The target is a YjbQ family protein from Lachnoclostridium, possibly a single domain of it: MFVQKTVIYQEGNGFDITGEIVRAVKESGIKEGLCCVTALSEHTGIVCVPEKRQEILADIWEDLERILPPRTNYKDSSDPARCAGRSKAALTESSKDFIIHEGEVRTWGNVYLLHFSQEEEGRYAITCCG

The starting binder is a nanobody: EVQLAESGGGLVEPGGSLRLSCAASGRTIKHYRVGWGRQAPGKQRELVATINDYLITKYVDSVKGRFTISRDNAKNTVYLQMNSLKPEDTAVYYCNALFLFPTPDSEPSWGQGTQVTVSS

In silico complex, binder last:
């Protein structure tokens, strides 16, 4: 099964996609297998945080900003913020795999799509294989 | 939890100006989209201006060109400069904040409101 979602970035920097993952696994009918979540945009990363602890994402966001500021000496001479956003996405994972067992998917808490672009839509795919 | 307290409302004649302030406490607004809504008598609350952490602003058409939202994260404060005020702008104005990493159940925080009255 292949599902592609568009993320509206204007109302947040991170989007909880856990519910979409659970629903996709249920609809797949797969009892034993893997669910792979893949970022399809160059400015999008995937992170997990403990259940109902989304404040940790603010800490992660600040850490990424400290490590990868929009500097002026990127080899790509385009917009520094876009360059930094691409690097932030590269340092987070572009895909995550979750176990499907007895038709249930086990996530590590809440799964968030982090979007490091101001102007582009984030895209991701949920793929279930069994 | 972020706490929001508005000030700067009052009575003003048409064509006049007011500057609203919203002091935030309990949390820094750095990781919030912040904004202003208003509720006129007998009407539902509407969001009129927002500003995100990249300073990108949005306005409803009825206030574009007249209202300016800004934020000062160091002072944990949001502002709304209202120019060329019209009687239709009469409402209680509420500050709002929405955490930038929401859950599906997340709702904005709202302040207590400040009254703005535009009349001759």

Numbering is sequential along each chain, not an antibody scheme. All structures and binding effects here are model predictions, not laboratory findings.

The site spans helical target residues (Q54, E55, L57, A58, W61, E62), strand residues (G14, F15, D16, Y112, L114) and loop residues (E11, G12, N13, F116, Q118). The binder's CDR1 forms salt bridges from K30 to target E62 and from R33 to E11, and its H31 meets A58 and E62. CDR2 reaches target N13 and Q118, while CDR3 lies between the helix and the stretch from G12 to D16. Each round alters the template, meaning the best design so far.

## Round 1: positions 53 and 100

D53->Y in CDR2 with L100->R in CDR3 is predicted to be harmful. Binder D53 hydrogen-bonds to target N13, whereas tyrosine rests against G12. Binder L100 lies against G12 and N13, pairing backbones with N13 and G14. Arginine keeps the N13 pairing and reaches W61, but loses G12 and G14. New hydrogen bonds to N13 from binder R100 and Y54 apparently do not compensate.

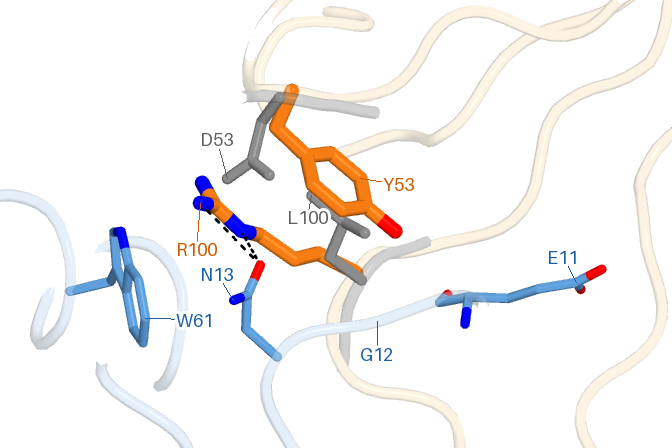
D53->Y and L100->R, with old side chains in gray, new ones in orange, and target E11, G12, N13 and W61 in blue. Each close-up shows one of several predicted models, with close polar atoms joined by dashes; the text goes by what most predictions agree on, which may be fewer bonds.

## Round 2: position 99

F99->S in CDR3 is predicted to destabilize the complex severely. The phenylalanine covers Q54, E55 and A58 on the target helix, and with serine the binder cannot be placed reliably. A small polar group probably leaves that surface uncovered.

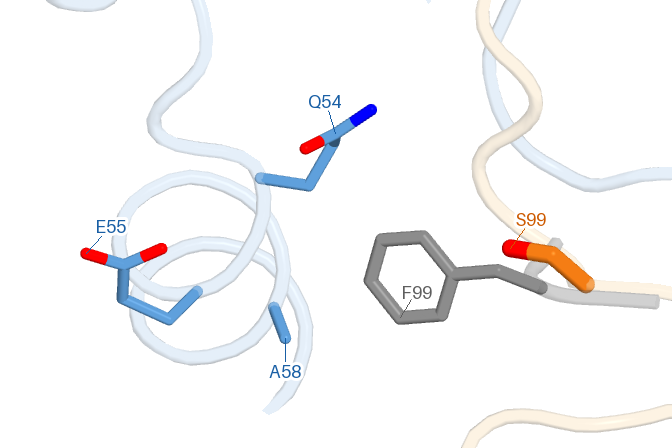
F99->S beside target Q54, E55 and A58.

## Round 3: position 54

Y54->R in CDR2 is predicted to be harmless, with no clear gain. Tyrosine leans on target Q118. Arginine instead lies against W61 and hydrogen-bonds to N13 and the H115 backbone. The trade appears even, and the template keeps tyrosine.

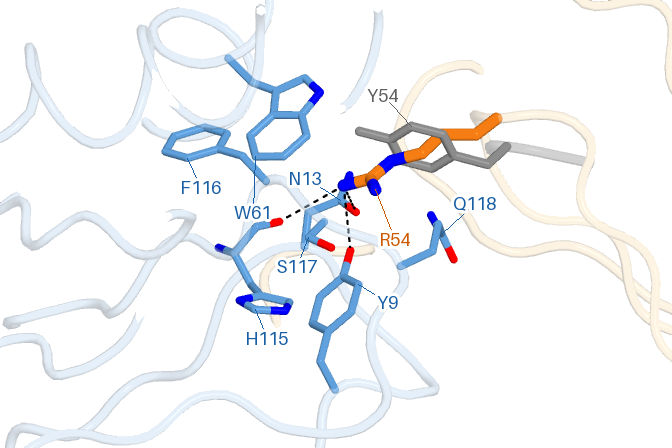
Y54->R with target N13, W61, H115 and Q118.

## Round 4: positions 53 and 58

Together, D53->I and K58->Y in CDR2 are computed to be highly unfavorable. No dependable binding mode emerges. Isoleucine cannot supply aspartate's hydrogen bond to target N13, which may explain this. Binder K58 has no consistent target contact, but its replacement could still contribute.

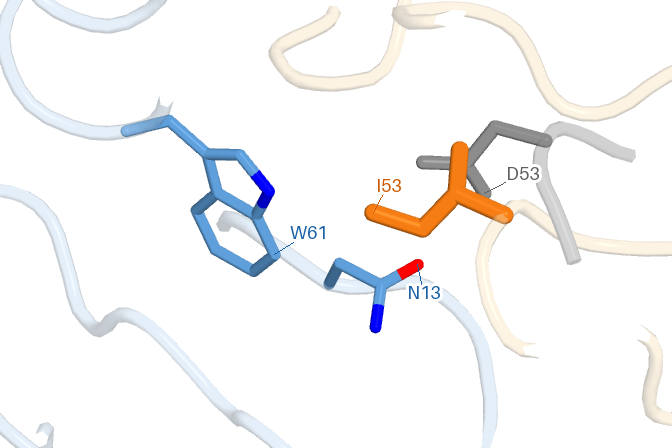
D53->I near target N13 and W61.

## Round 5: positions 98 and 100

The CDR3 pair L98->I and L100->T is predicted to be very harmful, leaving the binder's placement uncertain. Binder L98 only grazes target E11, while L100 fits against G12 and N13. Both replacements branch close to the backbone and might disturb its pairing with the target.

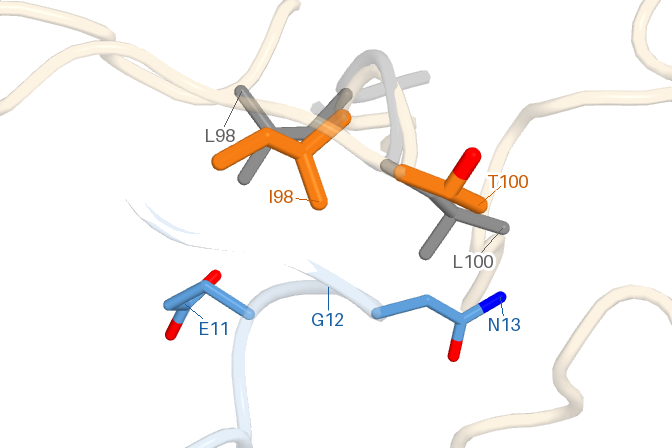
L98->I and L100->T with target E11, G12 and N13.

## Round 6: positions 54 and 100

Combining Y54->R with L100->W is predicted to destabilize the complex greatly. The model finds no convincing arrangement. Since Y54->R alone is neutral, suspicion falls on tryptophan, which may be too bulky for leucine's place against target G12 and N13.

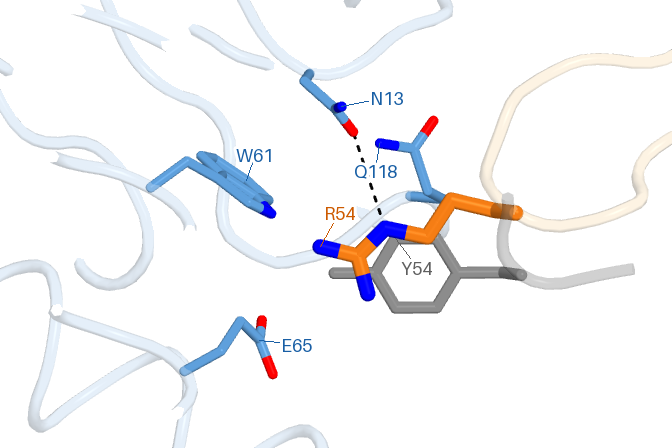
Y54->R with target N13, W61, E65 and Q118.

## Round 7: positions 53 and 54

D53->N with Y54->L is computed to be strongly unfavorable. These CDR2 positions contact target N13 and Q118 in the template, but the variant has no settled position. Asparagine can still hydrogen-bond, so the lost charge or the leucine may be responsible; the contacts cannot tell us which.

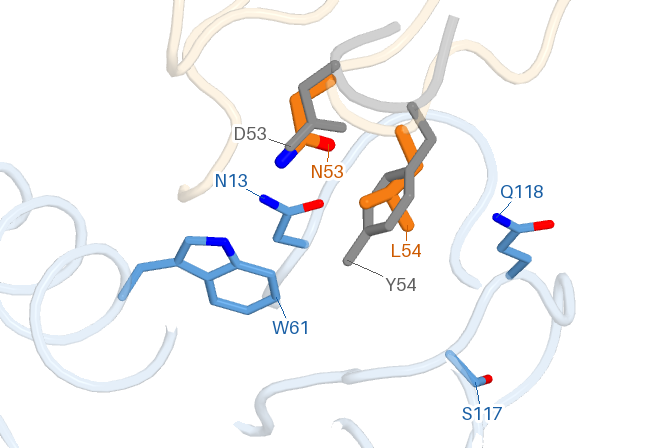
D53->N and Y54->L near target N13, W61 and Q118.

## Round 8: position 103

T103->R in CDR3 is predicted to be severely harmful. Threonine sits against target Q54, and with arginine no trustworthy complex emerges. A long, charged side chain may lack room here.

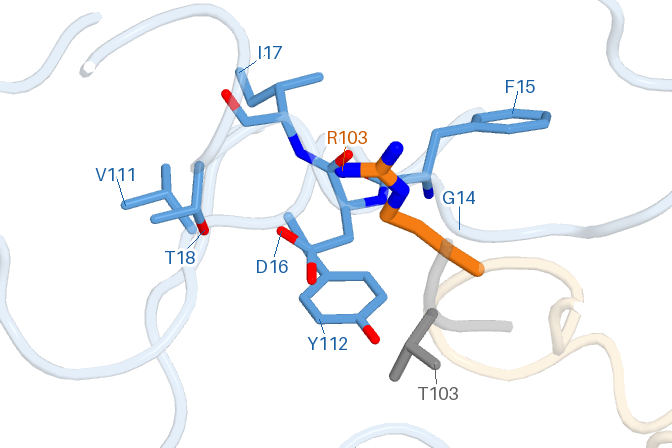
T103->R laid onto the earlier design's pose, with target F15, D16, I17 and Y112.

## Round 9: positions 100 and 101

Making L100->A and F101->M together is predicted to destabilize the complex sharply. Binder F101 fills a largely hydrophobic pocket formed by target L57, A58, W61 and L114, bordered by N13 and G14. The variant cannot be positioned with confidence, plausibly because it gives up both that rigid ring and leucine's cover of G12 and N13.

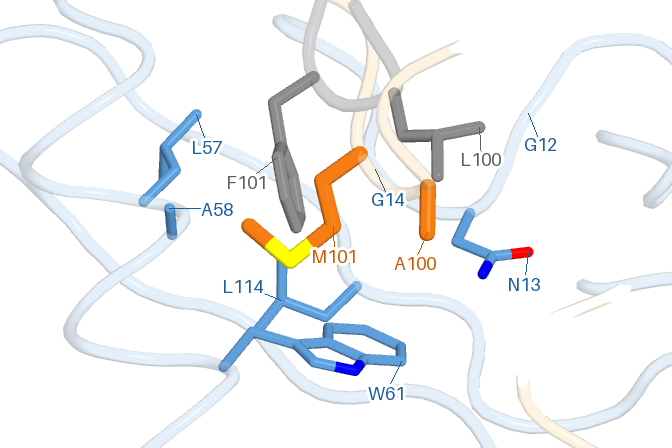
L100->A and F101->M with target G12, N13, L57, W61 and L114.

## Round 10: position 54

Y54->Q is computed to be about neutral. Glutamine rests against target Q118 as tyrosine does, suggesting that this contact needs no aromatic ring. The template stays unchanged.

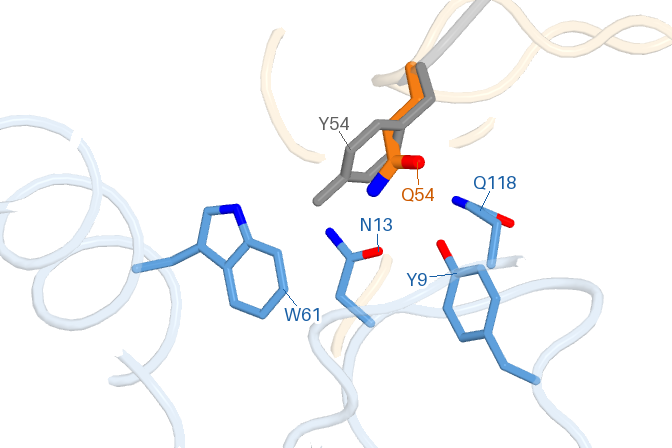
Y54->Q with target N13, W61 and Q118.

## Round 11: positions 54 and 99

For Y54->N with F99->G, the computed effect is very unfavorable, and the binding mode is unresolved. Position 54, beside target Q118, tolerates other polar residues. The likelier cause is glycine, which strips the ring from the target helix as serine does in round 2.

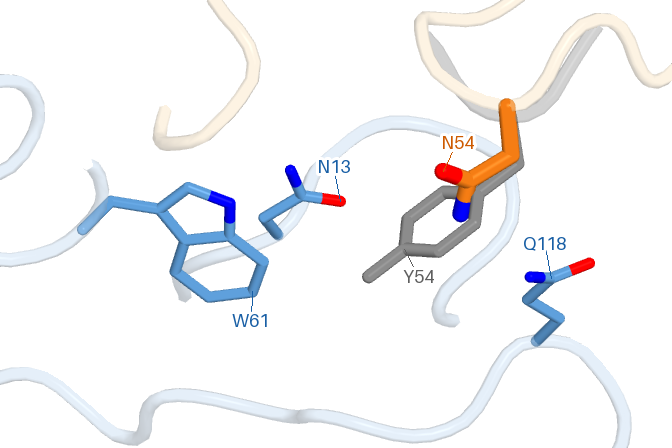
Y54->N laid onto the earlier design's pose, with target N13, W61 and Q118.

## Round 12: positions 101 and 102

F101->W plus P102->S is predicted to do great harm, and no reliable placement results. Tryptophan may overfill the pocket beside target L57, W61 and L114. Serine replaces a proline whose backbone hydrogen-bonds to target Y112, and may loosen CDR3. Their effects cannot be separated.

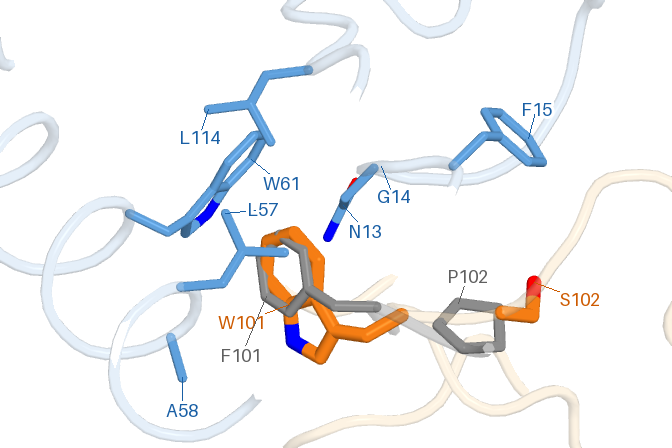
F101->W and P102->S with target G14, F15, L57, W61 and L114.

## Round 13: positions 54 and 103

Y54->R with T103->S is predicted to stabilize the complex. Arginine keeps tyrosine's contact with target Q118 and adds a hydrogen bond to N13. Where threonine presses on target Q54, serine only brushes D16, Q54 and Y112. Because Y54->R alone is neutral, serine appears to make the difference, at least alongside arginine, perhaps by easing crowding. Both changes enter the template.

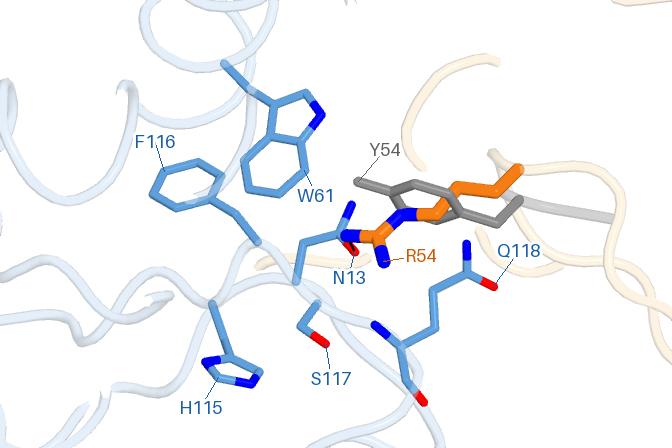
Y54->R with target N13, W61, F116 and Q118.

## Round 14: position 102

On this new template, P102->R is predicted to be helpful. Proline's backbone bond to target Y112 gives way to backbone pairing with G14 and D16. Arginine also lies against F15 and hydrogen-bonds to the E11 backbone. Unlike proline, it has a backbone NH to donate, which probably extends CDR3's pairing along the target strand. Although binder F99 loses contact with A58, the change is carried forward.

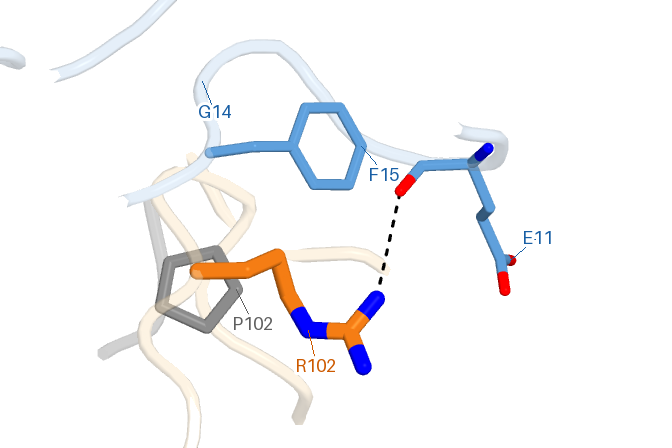
P102->R with target E11, G14 and F15.

## Round 15: position 99

F99->K is computed to be unfavorable. Phenylalanine still covers target Q54 and E55, but lysine makes no lasting contact despite the nearby acid. Binder F101 also loses A58 and L114, and binder P104 loses D16. The ring at 99 therefore seems to help seat the whole loop.

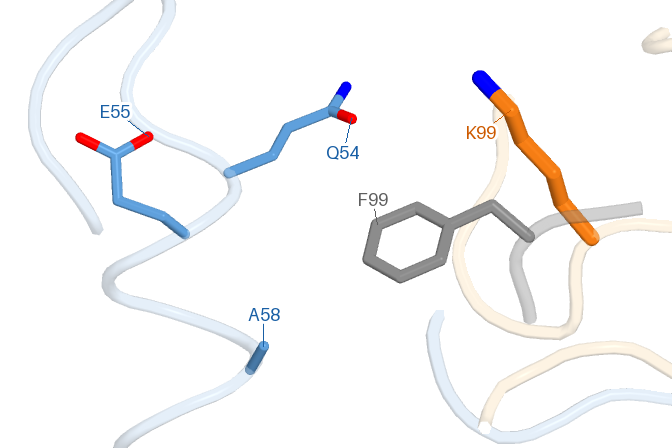
F99->K beside target Q54, E55 and A58.

## Round 16: position 101

F101->N is predicted to destabilize the complex drastically, leaving no credible binding mode. A small polar amide is presumably a poor substitute for the ring among target L57, A58, W61 and L114.

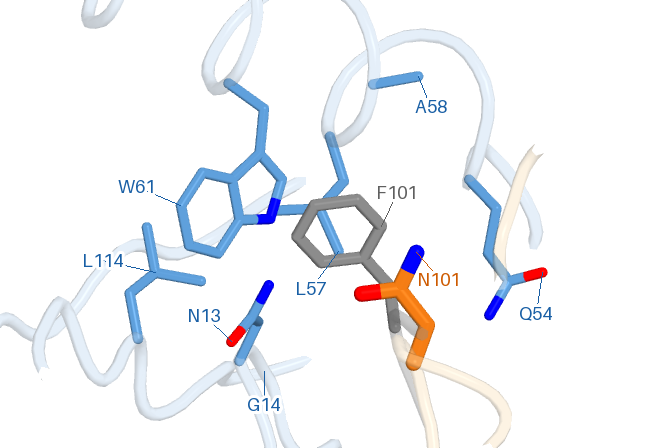
F101->N with target L57, A58, W61 and L114.

## What the target wants

The best design is the round 14 template, carrying Y54->R, P102->R and T103->S: EVQLAESGGGLVEPGGSLRLSCAASGRTIKHYRVGWGRQAPGKQRELVATINDRLITKYVDSVKGRFTISRDNAKNTVYLQMNSLKPEDTAVYYCNALFLFRSPDSEPSWGQGTQVTVSS

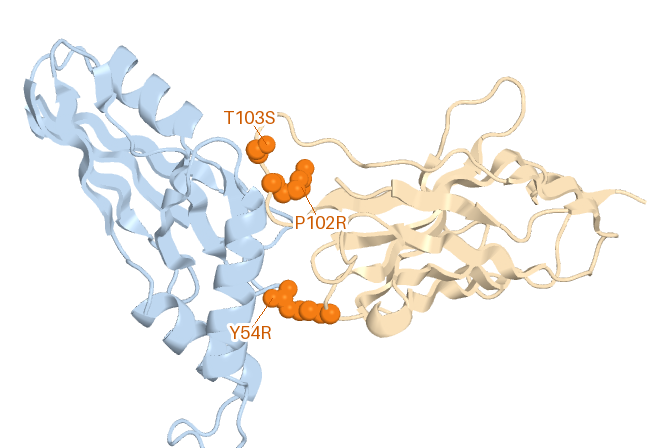
The final complex, with the target pale blue, the binder pale orange, and side chains that differ from the start as orange spheres.

Its predicted binding is far better than the starting design's, though the modelled interface is only moderately certain.

The predictions favor an interface carried by CDR3. Keep phenylalanine at 101 for the hydrophobic pocket and at 99 for the target helix. Leucine at 100 and arginine at 102 suit backbone pairing along target N13 to D16, although replacements for L100 appear only alongside other changes. Position 103 does best with a small side chain.

Around this core, the modelled binder retains H31 against target A58 and E62, R33 bridging to E11, and D53 bonded to N13. Every variant replacing D53 fares worse, though each has a second change. Binder position 54, beside target Q118, accepts tyrosine, glutamine or arginine. The predictions argue against small or charged replacements at 99, a polar residue at 101, and a long, charged side chain at 103.